The target is the CheW protein from Spirochaetales.

Target sequence: MAEQYLTFDIQNERYGILVSQVEVVLEMLPITRVPNSAPSILGVINHRGSVVPVLDLRPIFGITVQDTIMGTSIIIAEMKYANEEVPLGILADQVYEVISIPDEDIEAQPSIGKTIKESFISGIAKVQDQFVILFSLERILNVILKDQLILK

Starting binder: MEEEAEELAKEFLEELKKSLEELGEEPDLSEEEFSEALFQLLIIFAILARRFKKENGLSDEEHEKLIESILEKLKKFYKEFEELHEKRKRQ

Co-folded model of the target and the binder:
């Protein structure tokens, strides 16, 4: 069985998320910063009246962040939470074509020693001599929203 | 009406500020736990903003202007919130 992924680069690493969850890819726009949050949480944007939290994945993999705003894109994905669709933005340097990745080409990530940020990784695939790091957006919500102010 | 929408936006902002203040005053959070809770509040803000848009019948352009006003007010509040968080970090 194969799933389709939108692939993108962050510096020298290739990533993928399920294309079915992608709403739109935007050119970079101003982000309302959330100071002194985790390095991966940049803030929010206002996209057509929707508040979209924005993540920078580079700190998750120990990549030094220098110029996160210049020349990047924001991938807006949709996730389901509490019968609501929740938008989430992901910074990307370059967005590529959609590709199919067979399940047998995906290796599960190690679970031992995993940080909270690494819990978002659903697997690693090799595509044409290149590794692609796959994320599960649902895992972001499962880890972060464990004691929910809205759901009781 | 625009006046009614502004009052609802102010009430929404005050609830968000209150939640952030309660988070900043929690004495036992690690930096990681604080960041996770802060991200949770951002997700809840996104959900509430979408419900507000659906419930009030504003055009996309009108709602976008309202959200931008809220975000500008939050920038000012975040400076105060960050000072509280830095103080707690020394504990």
């Amino acid at each position: 069985m194969a799933e389709q992924y939108l692939t993108f680069d962050i510096q020298n690493e290739r990533y993928g998320i399920l294309v079915s969850q992608v709403e739109v890819v935007l050119e970079m726009l101003p982000i309302t910063r959330v100071p002194n949050s985790a390095p991966s949480i940049l803030g929010v944007i206002n996209h057509r009246g929707s508040v979209v939290p924005v993540l920078d994945l580079r700190p998750i993999f120990g990549i030094t962040v220098q110029d996160t705003i210049m020349g990047t894109s924001i991938i807006i994905a949709e996730m389901k939470y509490a019968n609501e669709e929740v938008p989430l933005g992901i910074l990307a340097d370059q967005v590529y074509e959609v590709i199919s990745i067979p399940d047998e080409d995906i290796e599960a990530q190690p679970s031992i020693g995993k940080t909270i940020k690494e819990s978002f990784i659903s697997g690693i695939a090799k595509v044409q001599d290149q590794f692609v790091i796959l994320f599960s957006l649902e895992r972001i919500l499962n880890v972060i929203l464990k004691d929910q102010l809205i759901l009781k | 009406m625009e006046e009614e929408a502004e009052e609802l936006a102010k009430e929404f902002l005050e609830e968000l500020k209150k939640s952030l203040e309660e988070l900043g005053e929690e004495p036992d959070l690690s930096e990681e736990e604080f960041s996770e809770a802060l991200f949770q509040l951002l997700i809840i803000f996104a959900i509430l903003a979408r419900r507000f848009k659906k419930e009030n019948g504003l055009s996309d352009e009108e709602h976008e202007k309202l959200i931008e006003s809220i975000l500008e007010k939050l920038k000012k509040f975040y400076k105060e919130f960050e000072e509280l968080h830095e103080k707690r970090k020394r504990q």

All structures and changes in binding described here are computational predictions, not measurements.

## Variant 1

What happens when the starting binder, our first reference, takes I47->L and R50->H in helix 2?

Predicted affinity is far lower. I47 rests against target E84 and V86, while R50 forms a salt bridge with target E78 and hydrogen-bonds to S50 and the E85 backbone. Shorter, mostly neutral histidine probably cannot replace that network, but the variant has no reliable placement, and neither mutation is tested alone. Both are dropped.

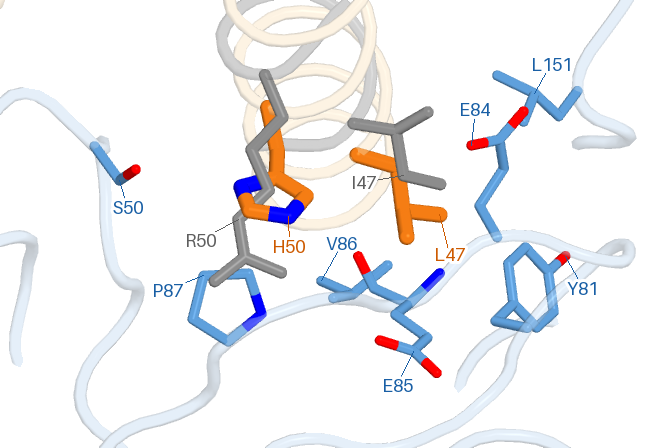
I47->L and R50->H near target S50, E84, E85 and V86, with old side chains gray, new ones orange and target residues blue. The close-ups each come from a single predicted structure, whose polar contacts are dashed; the text follows the consensus of the predictions, so the two can differ.

## Variant 2

How does the binder fare with Q40->S in helix 2 and E82->H in helix 3?

The modelled interface deteriorates sharply, so the reference stays. Q40 touches target I144 and L145 and hydrogen-bonds to the D147 backbone; E82 lies against target P35. Serine may be too short to span the same gap, though no dependable bound structure emerges to show this.

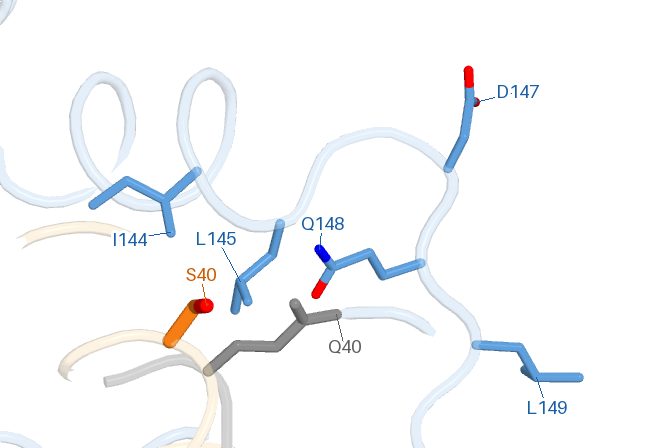
Q40->S near target I144, L145 and D147.

## Variant 3

What do E64->D and E68->Y do in helix 3?

They are predicted to be strongly deleterious and are discarded. E64 makes a backbone hydrogen bond to target N46 and touches R48, while E68 only grazes N46. A shorter acid or a bulky ring might fit this polar patch poorly, but the complex is too uncertain to say.

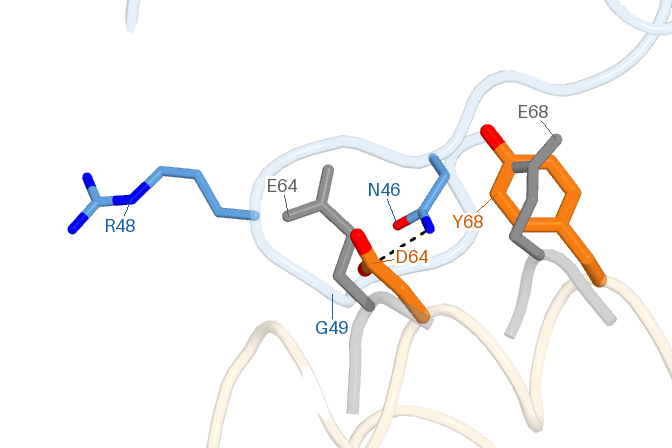
E64->D and E68->Y near target N46, R48 and G49.

## Variant 4

What follows from E26->R in a loop and Q40->E in helix 2?

Predicted binding is improved, and this becomes the reference. Position 26 has no lasting target contact before or after. E40 gives up the hydrogen bond to target D147 for bonds to the backbones of L149, I150 and L151. A carboxylate is well suited to accepting bonds from backbone NH groups, so it plausibly secures the target's tail, although its effect is not isolated. Binder E32 also gains a salt bridge with target K146, while I43 and I44 lose some hydrophobic contacts.

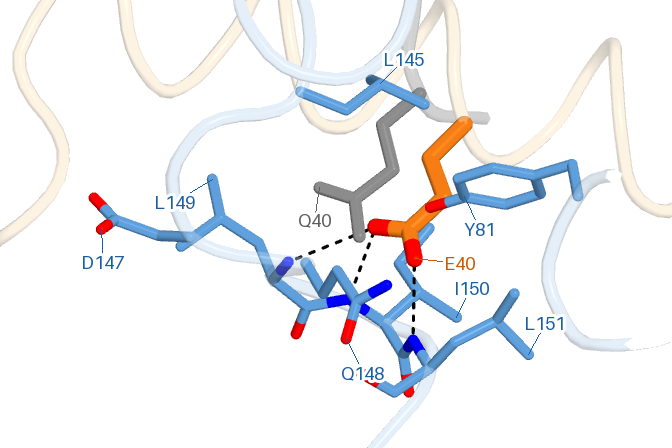
Q40->E beside target D147, L149, I150 and L151.

## Variant 5

How do S35->G in helix 2 and L71->I in helix 3 compare?

The variant is predicted to bind better, and both mutations are carried forward. S35 hydrogen-bonds to the target N36 backbone; G35 instead uses its own backbone to bond with target S37 and A38. Removing the side chain may let the helix approach this loop more closely. Position 71 shifts from target N46 to T32, and binder Y78 gains a hydrogen bond to the target P35 backbone.

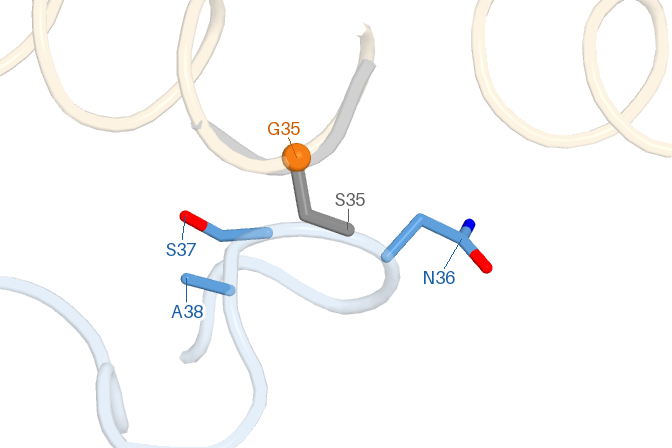
S35->G beside target N36, S37 and A38.

## Variant 6

What is the effect of I43->L in helix 2 with E68->Q in helix 3?

The modelled interface improves, giving a new reference. L43 keeps contact with target Y81 and exchanges V86 for L141, perhaps because its branch point lies farther from the backbone. Q68 hydrogen-bonds to target N46, which glutamate only brushed; an amide can both donate and accept such bonds. Either could outweigh the loss of binder K53's bond to the target R48 backbone.

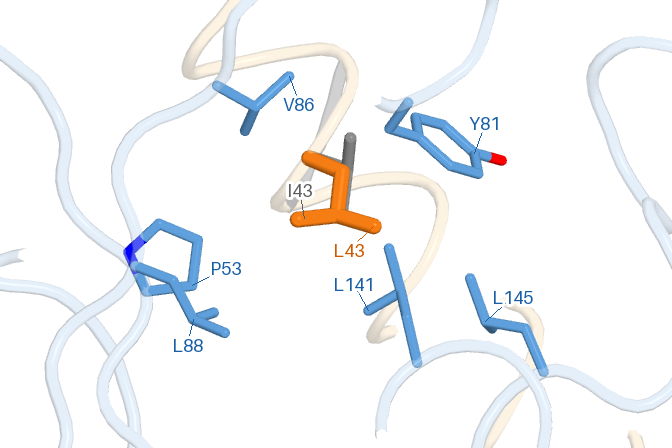
I43->L among target Y81, V86 and L141.

## Variant 7

What about E32->R in helix 2 and I67->V in helix 3?

Predicted binding is greatly reduced, and neither is kept. Reversing the charge at position 32 removes the salt bridge with target K146, and binder E36 loses its bridge to that lysine too. V67 retains isoleucine's contacts with target N46 and G49 and adds V51, yet binder G35 loses both bonds to the target loop.

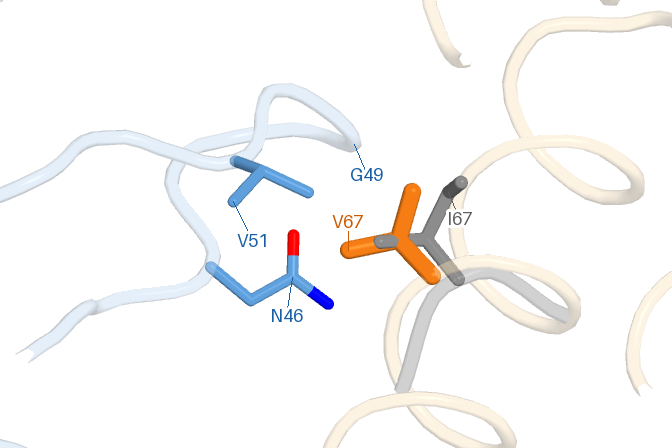
I67->V beside target N46, G49 and V51.

## Variant 8

How does the reference respond to R26->Q in the loop and E33->R in helix 2?

It is predicted to bind much worse and so stays unchanged. Position 26 loses a marginal contact with target L149. R33 touches L149, as E33 does, and adds a salt bridge with target D147. However, binder G35's hydrogen bonds vanish, as does binder A37's contact with target I150. The new charge pair apparently cannot compensate.

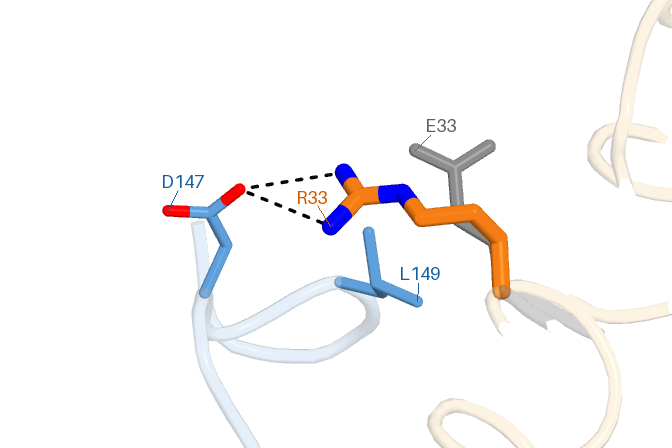
E33->R beside target D147 and L149.

## Variant 9

What if I67->V is paired with E31->S in helix 2?

Predicted affinity is far lower, and the pair is set aside. E31 has no stable target contact, and S31 merely skims target S37. V67 again adds target V51, and binder G35 again loses its bonds. Two poor outcomes cast suspicion on valine, which might subtly shift the binder, but it is never tested alone.

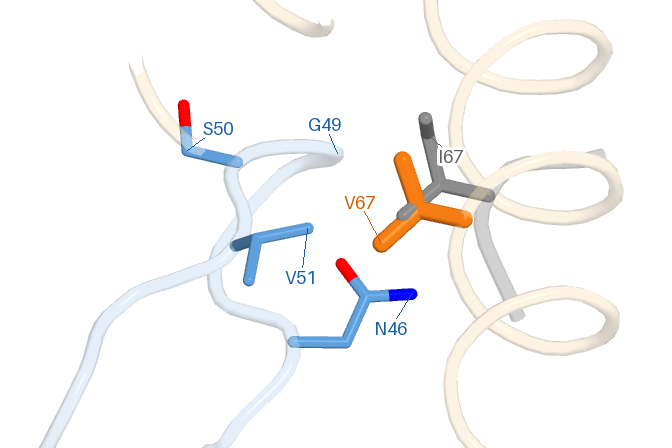
I67->V near target N46, G49, S50 and V51.

## Variant 10

What comes of L23->I in helix 1 and F45->L in helix 2?

The pair is predicted to be deleterious and is not retained. I23 gains a contact with target I150, and L45 touches target V51 as F45 does. The smaller leucine may support the interface less well: binder G35's bonds and binder E33's contact with target L149 disappear. The local contacts alone do not explain the decline.

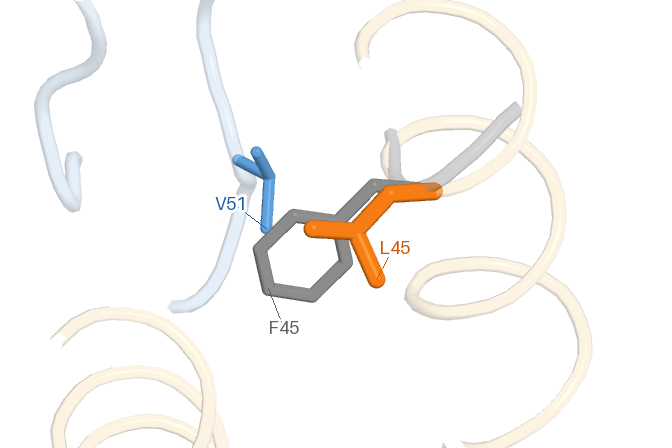
F45->L beside target V51.

## Variant 11

How do E40->A in helix 2 and E82->Q in helix 3 affect binding?

The variant is predicted to bind far worse, with no trustworthy docked arrangement, and is dropped. In the reference, E40 hydrogen-bonds to target Y81 and the L149 to L151 backbone, which alanine's methyl group cannot do. That seems a likelier cause than the modest change at position 82, next to target P35.

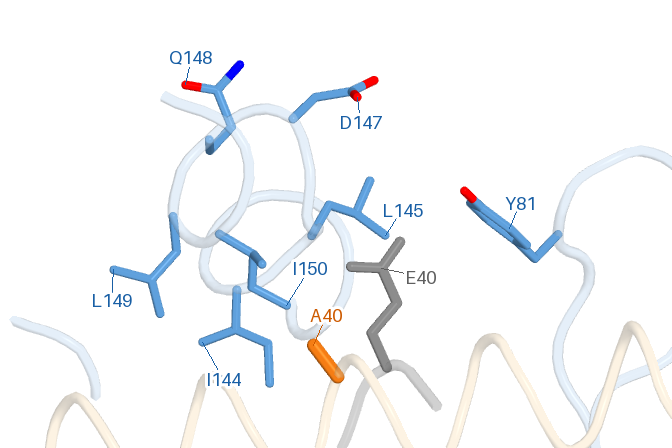
E40->A near target Y81, Q148, L149 and I150.

## Variant 12

What do R51->Q in helix 2 and K89->R in helix 3 change?

Predicted binding is essentially unchanged, so the reference stands. Q51 replaces a salt bridge to target E84 with only a faint contact, and position 89 makes no regular target contact either way. The bridge seems to contribute little, perhaps because water competes for both charges.

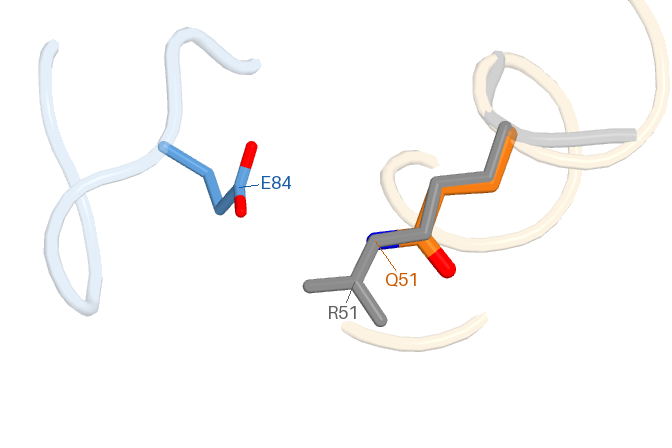
R51->Q beside target E84.

## Variant 13

What happens with L38->F and E40->Y, both in helix 2?

The modelled interface deteriorates severely, and both are rejected. L38 sits against target N36 and S37, where a ring may crowd the loop. Tyrosine probably cannot reproduce E40's multiple hydrogen bonds to the target's tail. Without a credible bound structure, both explanations remain tentative.

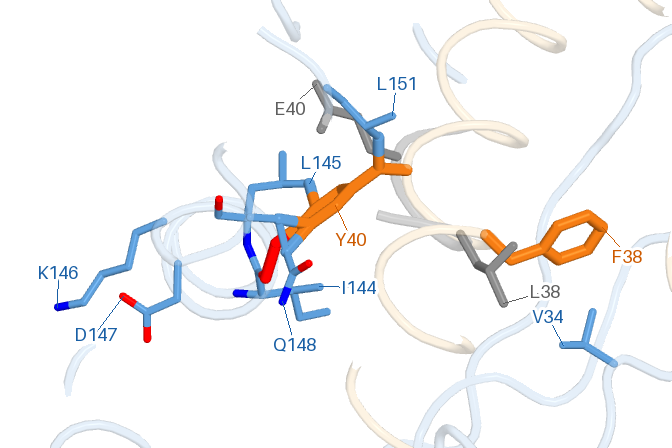
L38->F and E40->Y near target V34, L145, Q148 and L151.

## Variant 14

And if L38->F accompanies F39->L in the same helix?

Predicted affinity drops steeply, leaving the reference in place. F38 contacts target V34 instead of N36 and S37. F39 occupies a hydrophobic pocket of target I41, L55, L88, L141, I144 and L145; leucine keeps only I41 and L145 and adds P53. Underfilling this pocket is a plausible cause, though F38 may share the blame.

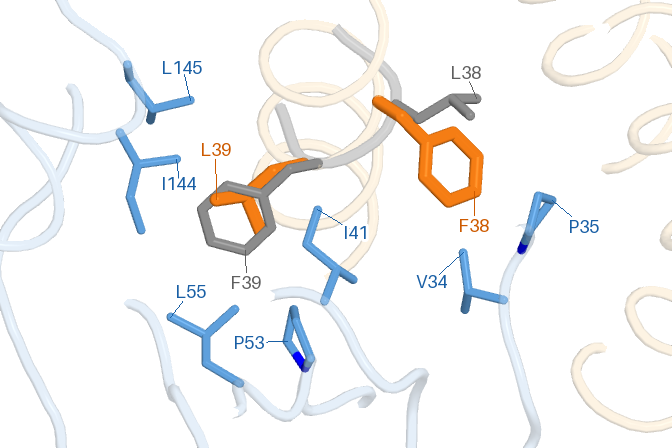
L38->F and F39->L near target V34, I41, P53, L55 and L145.

## Variant 15

What results from K75->H and E82->L in helix 3?

They are predicted to be beneficial and join the reference. H75 keeps lysine's contact with target T32 and adds a hydrogen bond to the R33 backbone. L82 extends from target P35 to N36, and its nonpolar surface should suit the proline ring. Binder F39 and E86 also gain hydrogen bonds to target S37 and N36, respectively, suggesting a closer fit along this loop.

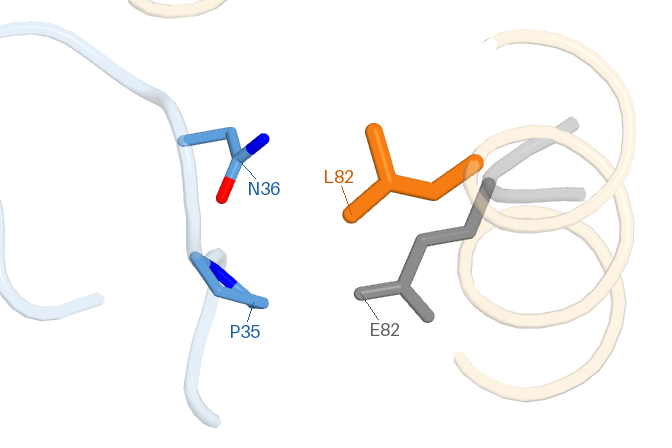
E82->L beside target P35 and N36.

## The resulting design

Variant 15 is the best overall and is predicted to bind far better than the start. It carries E26->R, S35->G, Q40->E, I43->L, E68->Q, L71->I, K75->H and E82->L.

Final binder: MEEEAEELAKEFLEELKKSLEELGERPDLSEEEFGEALFELLLIFAILARRFKKENGLSDEEHEKLIQSIIEKLHKFYKEFLELHEKRKRQ

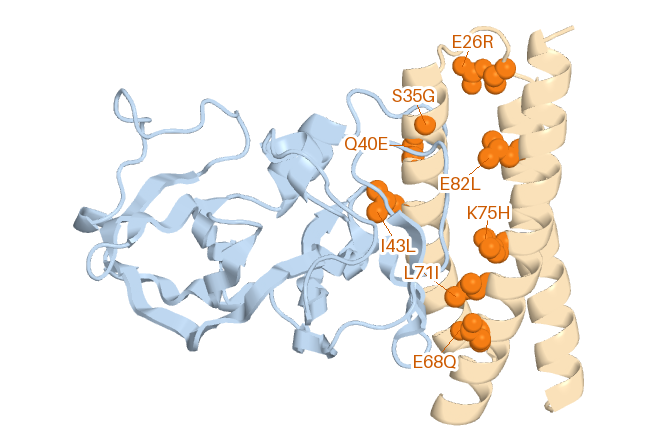
The final complex, with the target pale blue, the binder pale orange and side chains that differ from the start as orange spheres.

## What the predictions favor

Because the mutations come in pairs, individual preferences are inferences. Helix 2 carries the core of the interface, where the predictions favor aromatic F39 in the hydrophobic pocket, L43 against target Y81 and L141, and E40 bonding to the target's tail. G35 allows backbone bonds to target S37 and A38, and their loss repeatedly accompanies poorer predicted binding. Acidic E32 and E36 complement target K146, and basic R50 complements target E78, whereas the charge of R51 appears dispensable.

On helix 3, the predictions favor an amide at 68 for target N46, isoleucine at 67 and 71, histidine at 75 and leucine at 82. They argue against serine, alanine or tyrosine at 40, arginine at 32 or 33, a ring at 38, and smaller side chains at 39, 45, 50 or 67.